# Stepwise changes to a minibinder against a bacterial RNA polymerase sigma factor

Target sequence: MQASDAAPAAFEEALTPEIYSAAWRYCFYLCARREDSEDLLQDSLAHAMRKFAQLRDPGGFRAWLMAIVRTRFISGLRRRRPVEELAEDRISTGEDCSILSDALAVAMQQLPEPQRELLTLFYIEDLQLTELATVLGLSVSMVSQRLFRARRSLRRLLDAQAIYCGAGSAPEEL

Starting binder, 81 residues: MSEEERERLEERLRELYRAARRGDVAEIRRILDEIDEFEDPELALEGFKRAREITDRAGFSDPSLDSAIAMAKLDVRKLPR

Predicted structure:
């Protein structure tokens, strides 16, 4: 059977520890709850293995897998409660401007979800524009345009927090 | 090109130092906006950090400066290594 079942071995080779970890972090980003994240990852890996023969460029495997994760997550939302009802479990509500050792993290949490996702994938997961386009199902031009807008939104939120906290708190020393 | 921007940065920082000594808040903000226009994120980050040292010593607090530093740090992390 090895000659006719090369796809599972090739899939396992493509799924490096680094890519597995990236997929896991993205699942956790989307779900915030460990059990849901584990379920999403298992479901996504199963779908990816079935579709692996359709992958035309092995070099694009990370973005391709993350696109599957995203698609599976969205499908799950249609069968689940609205995100707003889960927000308290997903987003820390205990953040205070007086604890601004990580003002960037606070500002990121205040972004609209699409912009926060885009900036997380771009800056934290270090995806290139073409990879973002794959994951999000958008053109590179559209990703570039949305990234520009998301960066402006992040800057405005940082400015707003600094003004609010600067009036009553000492700024972080650099 | 980057060398030309470096010369502009040094000039802007000298202007900032003089504006800070005068307490000229409008001029300080104008200079910070000009640093924000730099295309090289490493130069912009250096410029904002040095600008913060100048304004801190003068007792001027500009919250947008912390934001500029945070954004520039993100952009520097994206540079190829």
């Amino acid at each position: 059977m090895q000659a006719s079942d090369a796809a599972p071995a090739a899939f396992e080779e493509a799924l490096t520890p680094e890519i597995y970890s990236a997929a896991w972090r993205y699942c956790f980003y989307l779900c915030a709850r460990r059990e849901d994240s584990e379920d999403l990852l298992q479901d996504s890996l199963a779908h990816a293995m079935r579709k692996f023969a359709q992958l035309r460029d092995p070099g694009g495997f990370r973005a391709w897998l993350m696109a599957i994760v995203r698609t599976r997550f969205i499908s799950g939302l249609r069968r689940r409660r609205p995100v707003e009802e889960l927000a308290e479990d997903r987003i820390s509500t205990g953040e205070d401007c007086s604890i601004l050792s990580d003002a960037l993290a606070v500002a990121m949490q205040q972004l609209p979800e699409p912009q926060r996702e885009l900036l997380t994938l771009f800056y934290i997961e270090d995806l290139q524009l073409t990879e973002l386009a794959t994951v999000l199902g958008l053109s590179v031009s559209m990703v570039s345009q949305r990234l520009f807008r998301a960066r402006r939104s992040l800057r405005r939120l940082l400015d707003a927090q600094a003004i609010y906290c600067g009036a009553g708190s000492a700024p972080e020393e650099l | 090109m980057s060398e030309e921007e470096r010369e502009r940065l040094e000039e802007r920082l000298r202007e900032l130092y003089r504006a800070a000594r005068r307490g000229d808040v409008a001029e300080i903000r104008r200079i910070l906006d000009e640093i924000d226009e730099f295309e090289d994120p490493e130069l912009a980050l250096e410029g904002f950090k040095r600008a913060r040292e100048i304004t801190d010593r003068a007792g001027f607090s500009d919250p947008s400066l912390d934001s500029a530093i945070a954004m520039a740090k993100l952009d520097v992390r994206k540079l190829p290594r």

The binder initially met the sigma factor mainly through its fourth helix. The site combined nonpolar target side chains (Leu104, Phe122, Tyr123, Leu154, Leu158) with charged ones (Asp126, Arg151, Arg155, Asp159). Every structure and effect on binding described here came from computational prediction, not measurement. Each step was compared with the parent, the best design up to that point.

## Step 1

Binder leucine 74 was changed to alanine and lysine 78 to arginine. Leu74 had packed against target Leu104 and Tyr123. Lys78 had lain against target Phe122 and Tyr123, hydrogen-bonded to the Phe122 and Leu127 backbone, and formed a salt bridge with Asp126.

Predicted affinity decreased, and the parent was kept. Arg78 reproduced the lysine's contacts, but Ala74 no longer reached Leu104, and binder Ser67 lost some contacts. The smaller side chain at 74 was the likelier cause, though it was not tested alone.

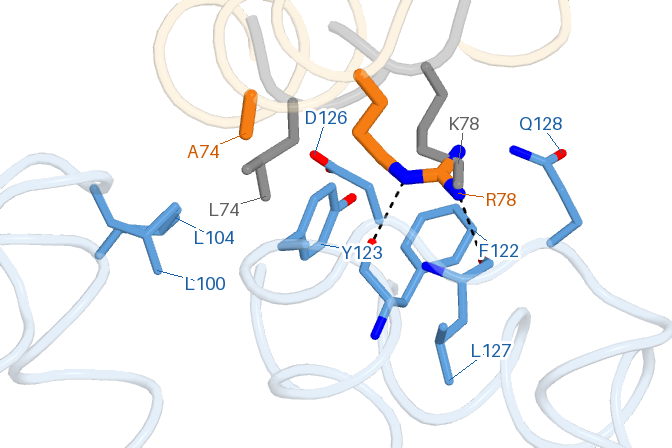
Leucine 74 to alanine and lysine 78 to arginine near target Leu104, Tyr123 and Asp126, with old side chains gray, new ones orange and target residues blue. Throughout, dashed lines are the polar contacts of just the one model drawn; the text goes by what most predictions agree on, which may be fewer bonds.

## Step 2

Binder proline 63, which rested on target Ala162, was changed to leucine. The variant underperformed badly in silico and was discarded. No reliable binding mode emerged; the compact, rigid proline may have suited this end of the helix better than a longer side chain.

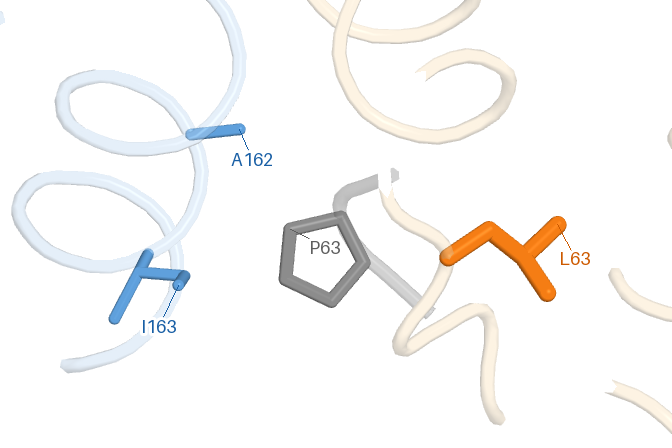
Proline 63 to leucine, overlaid on the parent's pose near target Ala162 and Ile163.

## Step 3

Arginine 52, in the binder's third helix and without a persistent target contact, was changed to threonine. Predicted affinity fell sharply, so the parent stayed. The binder could not be placed reliably, a result the contacts did not explain.

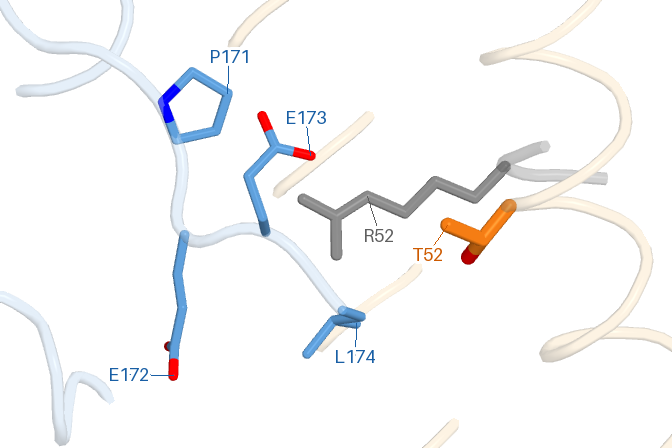
Arginine 52 to threonine, overlaid on the parent's pose near target Pro171 to Leu174.

## Step 4

Binder serine 67 was changed to valine and aspartate 75 to glutamate. Ser67 had touched target Arg155 and hydrogen-bonded to both the side chain and backbone of Asp159. Asp75 had formed a hydrogen bond with target Tyr123 and a salt bridge with Arg151.

The pair performed far below the parent in silico and was dropped. Its placement was uncertain. Glutamate preserves charge whereas valine removes a hydroxyl, making position 67 the more plausible culprit.

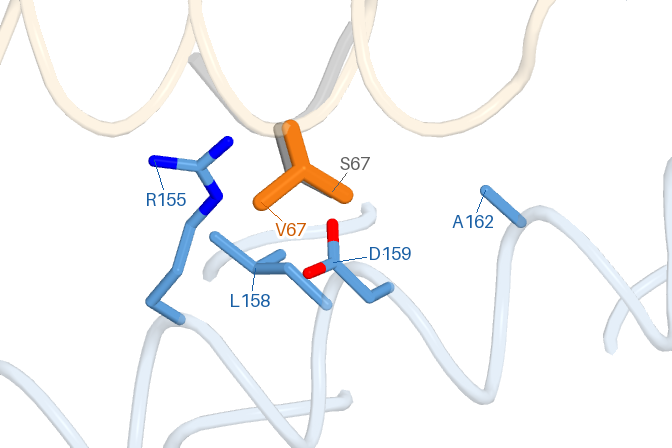
Serine 67 to valine, overlaid on the parent's pose near target Arg155 and Asp159.

## Step 5

Binder alanine 68 was changed to glutamate, methionine 71 to glutamine and arginine 77 to tryptophan. Ala68 had grazed target Arg155, and Arg77 had grazed Tyr123. Met71 had packed against target Arg151, Leu154, Arg155 and Leu158.

A large decrease in predicted affinity followed, and none was retained. No dependable complex formed in the model. A polar amide may have suited the leucines poorly, but the three effects could not be separated.

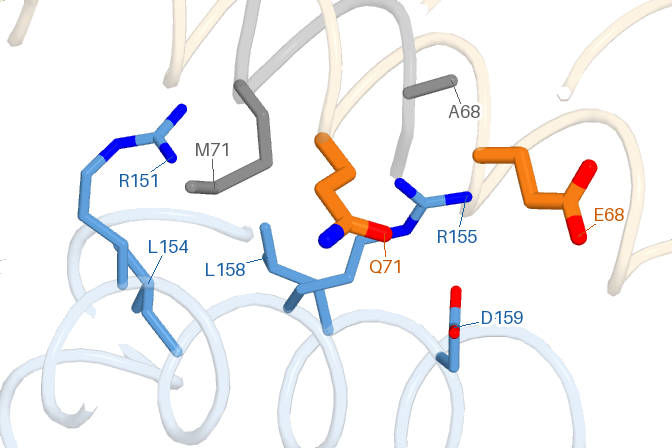
Methionine 71 to glutamine and alanine 68 to glutamate, overlaid on the parent's pose near target Leu154, Arg155 and Leu158.

## Step 6

Binder leucine 32 was changed to glycine, glutamate 37 to leucine and alanine 68 to phenylalanine. Of the old residues, only Ala68 had a contact, a marginal one with target Arg155.

This variant outperformed in silico and became the parent. Leu37 packed against target Phe148 and Phe68 against Arg155, while Gly32 made no lasting contact. Binder Asp33 gained a salt bridge with Arg155, and Ser67 stopped packing on it. Added nonpolar contact plausibly helped, since aromatic rings sit well against arginine, but no single change could be credited.

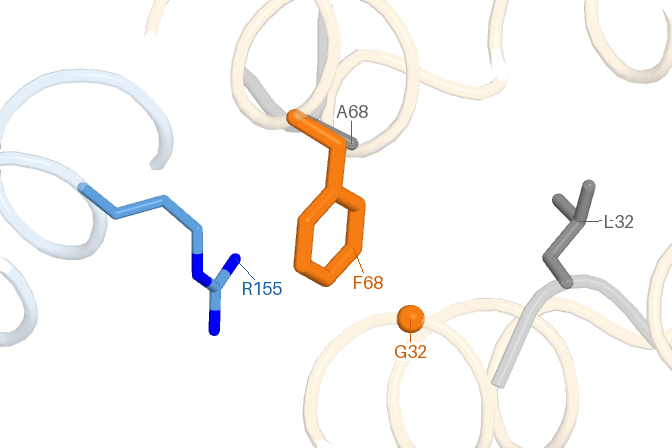
Alanine 68 to phenylalanine and leucine 32 to glycine, with target Arg155.

## Step 7

Binder serine 67 was changed to leucine and phenylalanine 68 to aspartate. Ser67 had touched target Leu158 and hydrogen-bonded to Asp159; Phe68 had covered Arg155.

Predicted affinity dropped steeply, leaving the parent in place. The model found no convincing arrangement. Loss of the hydroxyl, loss of the ring, or a new negative charge near target Asp159 could each have contributed.

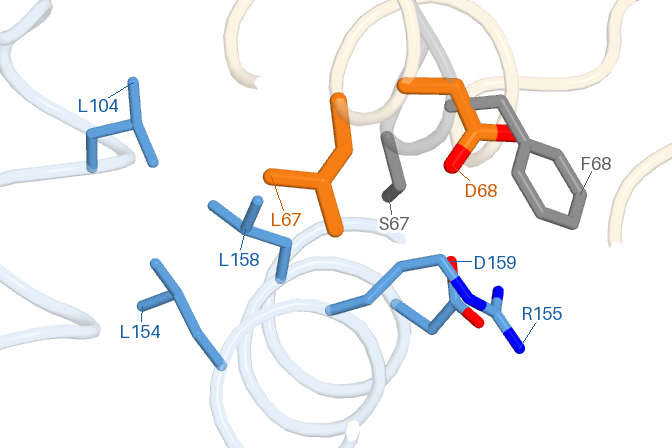
Serine 67 to leucine and phenylalanine 68 to aspartate, overlaid on the parent's pose near target Arg155, Leu158 and Asp159.

## Step 8

Binder lysine 78 was changed to tryptophan. The lysine had engaged target Phe122, Tyr123, Asp126 and Leu127. The variant underperformed in silico and was set aside.

Trp78 packed against target Ile99 and Tyr123 but made neither the salt bridge nor the backbone hydrogen bonds. Binder Pro63 and Ser67 also lost contacts. Ring packing apparently could not replace a cation beside an aspartate and backbone carbonyls.

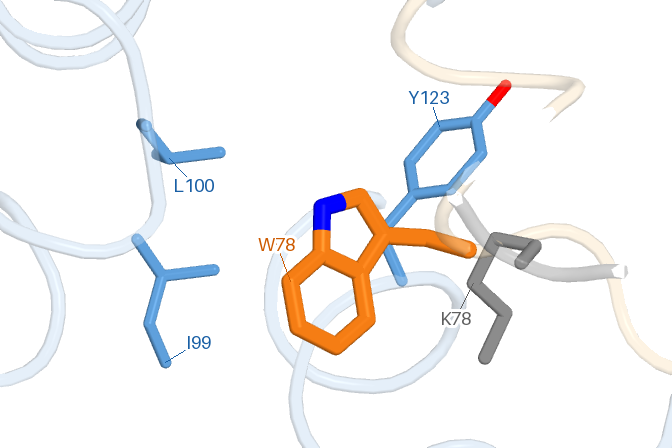
Lysine 78 to tryptophan near target Ile99, Leu100 and Tyr123, with the parent overlaid on the variant's pose.

## Step 9

Binder proline 63 was changed to tryptophan, serine 67 to glutamine and leucine 74 to valine. The old residues had contacted target Ala162, Leu158 and Asp159, and Leu104 and Tyr123, respectively.

Predicted affinity decreased greatly, and the parent remained. With no trustworthy complex to inspect, crowding at 63 or 67 and reduced reach at 74 were all possible explanations.

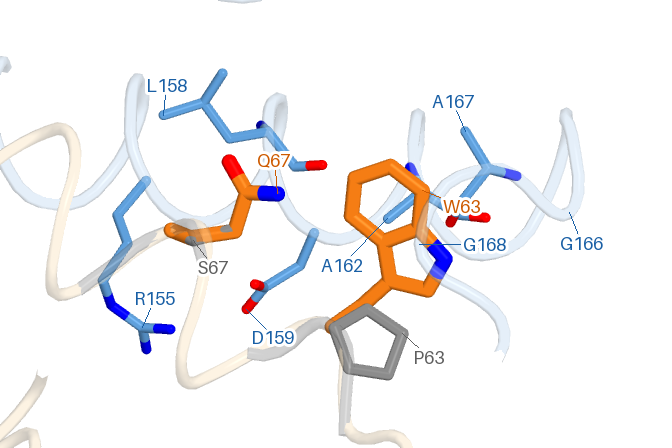
Proline 63 to tryptophan and serine 67 to glutamine, overlaid on the parent's pose near target Asp159 and Ala162.

## Step 10

Binder leucine 37 was changed to glutamine, and aspartates 66 and 75 to glutamate. Leu37 had touched target Phe148, Asp66 had no regular partner, and Asp75 had bonded with target Tyr123 and Arg151.

In silico, the variant underperformed and was not kept. Glu75 preserved both bonds and also packed against Tyr123, binder Pro63 reached target Ile163, and Glu66 stayed uninvolved. Gln37 lost Phe148, suggesting that the missing nonpolar contact was the main cost.

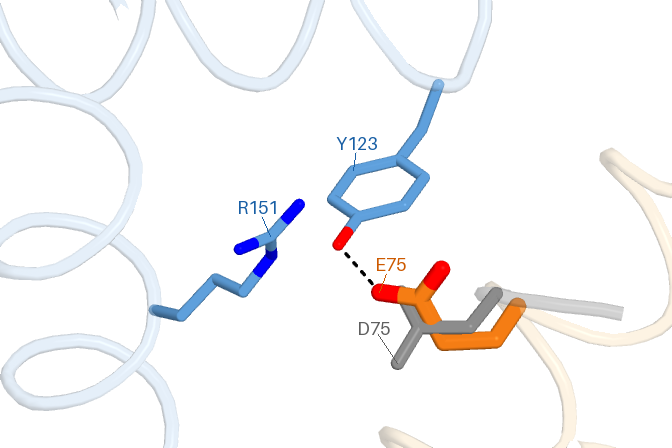
Aspartate 75 to glutamate beside target Tyr123 and Arg151.

## Step 11

Binder aspartate 33, which formed a salt bridge with target Arg155, was changed to leucine. Predicted affinity declined, so the aspartate stayed. Leu33 still packed against Arg155, implying that charge pairing was worth more here than contact alone.

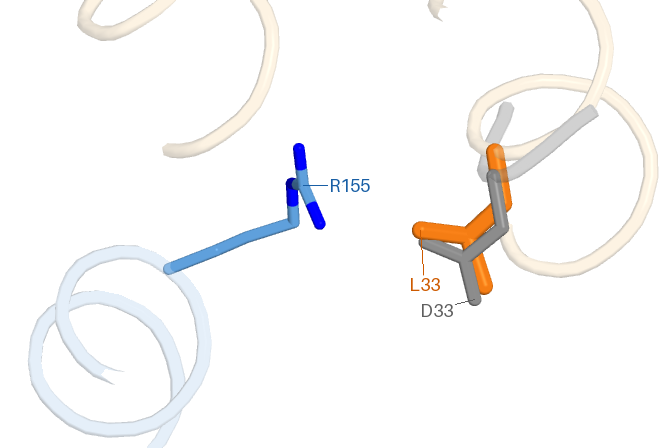
Aspartate 33 to leucine beside target Arg155.

## Step 12

Binder aspartate 75, the partner of target Tyr123 and Arg151, was changed to tyrosine. The variant fell far short of the parent in silico and was discarded. No credible binding mode remained. A bulky, neutral ring probably could not fill a role that either acidic side chain had filled.

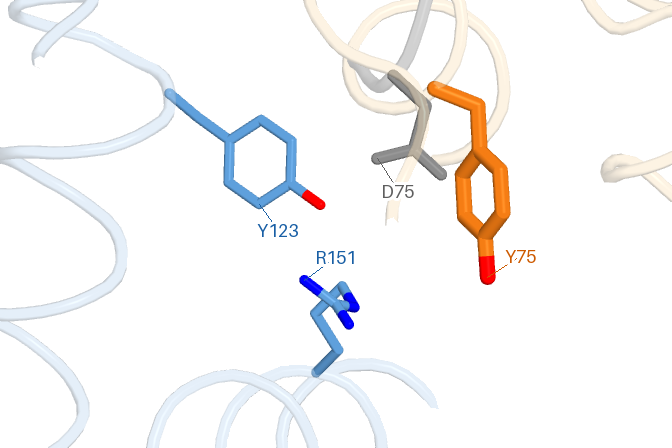
Aspartate 75 to tyrosine beside target Tyr123 and Arg151.

## Step 13

Binder alanine 70 was changed to leucine and lysine 78 to glutamate. Ala70 had brushed target Leu158, while Lys78 had paired with Asp126 and engaged Phe122, Tyr123 and Leu127.

The result was a large loss of predicted affinity, and the parent was retained. The binder's position became uncertain. Glutamate would be expected to repel Asp126, although crowding by Leu70 could not be excluded.

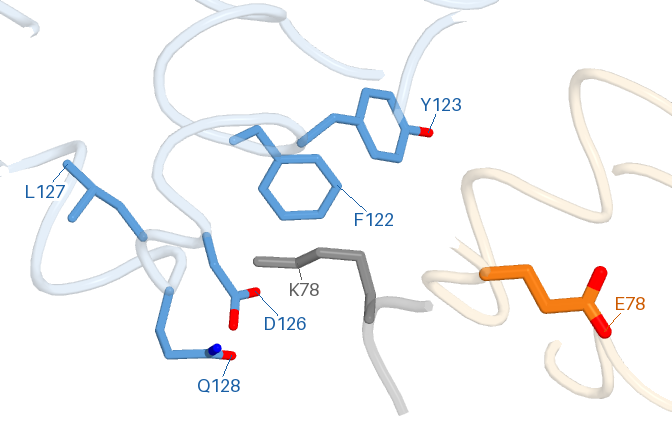
Lysine 78 to glutamate, overlaid on the parent's pose near target Phe122, Asp126 and Leu127.

## Step 14

Aspartate 62, a binder loop residue with no consistent target contact, was changed to serine. Predicted affinity increased, and the variant became the parent.

Ser62 likewise stayed clear of the target. Binder Pro63 gained contact with target Ile163, and Ser67 exchanged its hydrogen bond to the Asp159 backbone for one to Arg155. The benefit was presumably indirect, perhaps through a small adjustment of the adjoining helix.

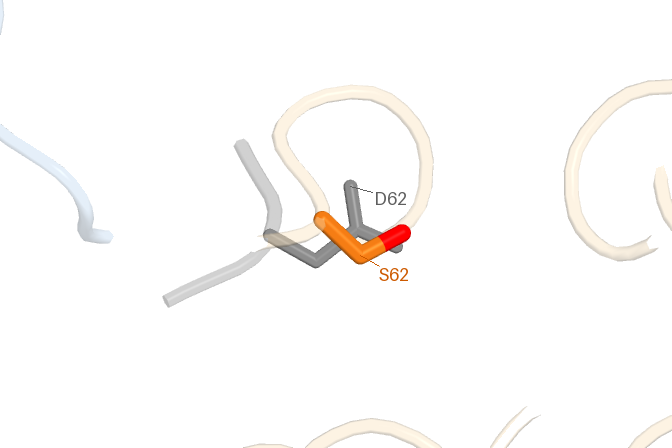
Aspartate 62 to serine, with no target residue near enough to be shown.

## Step 15

Binder leucine 37 and methionine 71 were both changed to isoleucine. Leu37 had packed against target Phe148, and Met71 against Arg151, Leu154 and Arg155.

The variant outperformed its parent in silico and replaced it. The binder shifted, bringing Ile37 against target Phe122, Tyr123 and Arg151, and Ile71 against Leu154, Arg155 and Leu158. Binder Arg29, Phe38 and Ser64 gained contacts with target Arg155, Leu129 and Asp159, respectively. Lost were the links from binder Asp36 to Arg151, Pro63 to Ile163, and the Ser67 hydrogen bond to Arg155. Better nonpolar packing probably outweighed these losses, though neither isoleucine was tested alone.

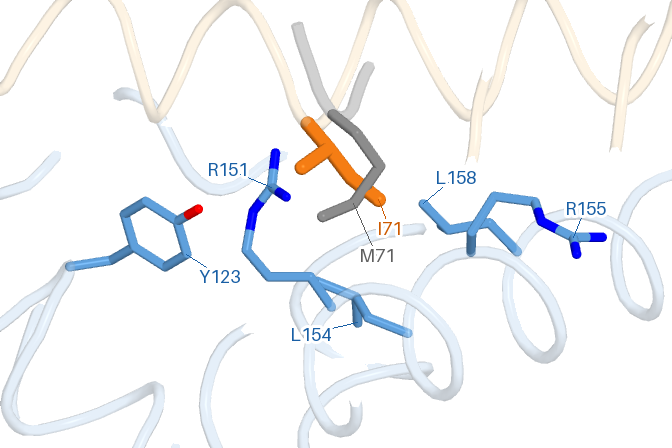
Methionine 71 to isoleucine near target Leu154, Arg155 and Leu158.

## Step 16

Binder leucine 74, which packed against target Leu100, Leu104 and Tyr123, was changed to asparagine. Predicted affinity decreased severely, and the leucine was kept. No reliable complex was obtained, probably because a polar amide suited this hydrophobic patch poorly.

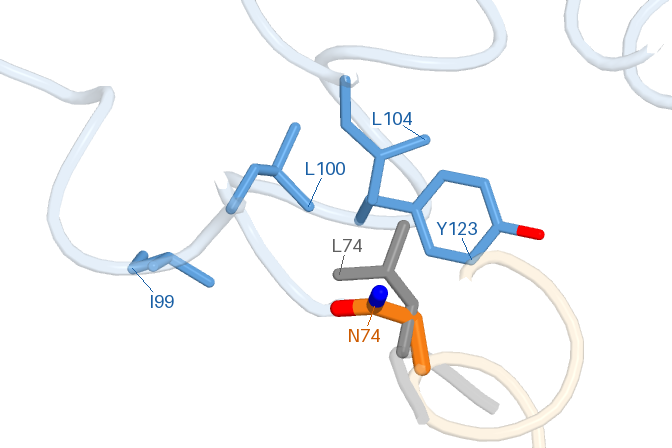
Leucine 74 to asparagine near target Leu100, Leu104 and Tyr123.

## Final design and preferences of the target

The best design came from step 15 and carried Gly32, Ile37, Ser62, Phe68 and Ile71. It far outperformed the starting binder in silico, with a confidently predicted interface.

Final sequence: MSEEERERLEERLRELYRAARRGDVAEIRRIGDEIDIFEDPELALEGFKRAREITDRAGFSSPSLDSFIAIAKLDVRKLPR

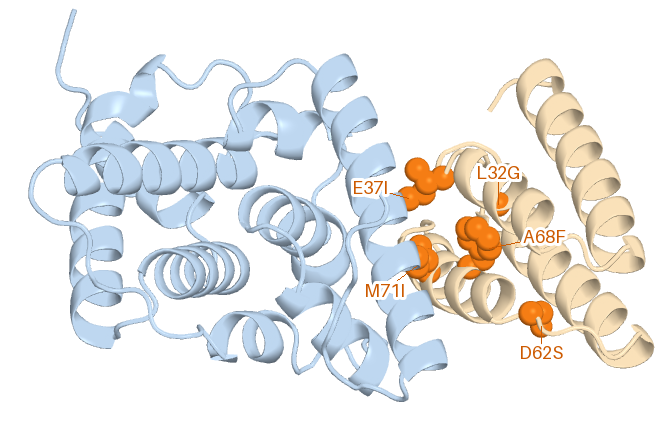
The final complex, with the target pale blue, the binder pale orange and side chains differing from the start as orange spheres.

The predictions favored nonpolar binder side chains at four positions: leucine at 74 against target Leu100, Leu104 and Tyr123; isoleucine at 71 against Leu154 and Leu158; isoleucine at 37 against Phe122 and Tyr123; and phenylalanine at 68 over Arg155. Support for the last three came only from combined changes.

Around these, the predictions favored complementary polar groups on the binder: a cation at 78 for target Asp126 and the nearby backbone, acids at 75 for Arg151 and at 33 for Arg155, and a small hydroxyl at 67 for Asp159. Binder Pro63 and Arg52 were best left alone, and serine was preferred to aspartate at 62. Designs fared worse in silico when they shrank residue 74, put polar residues into the nonpolar contacts, replaced Ser67, or removed or reversed the charges at 33, 75 or 78.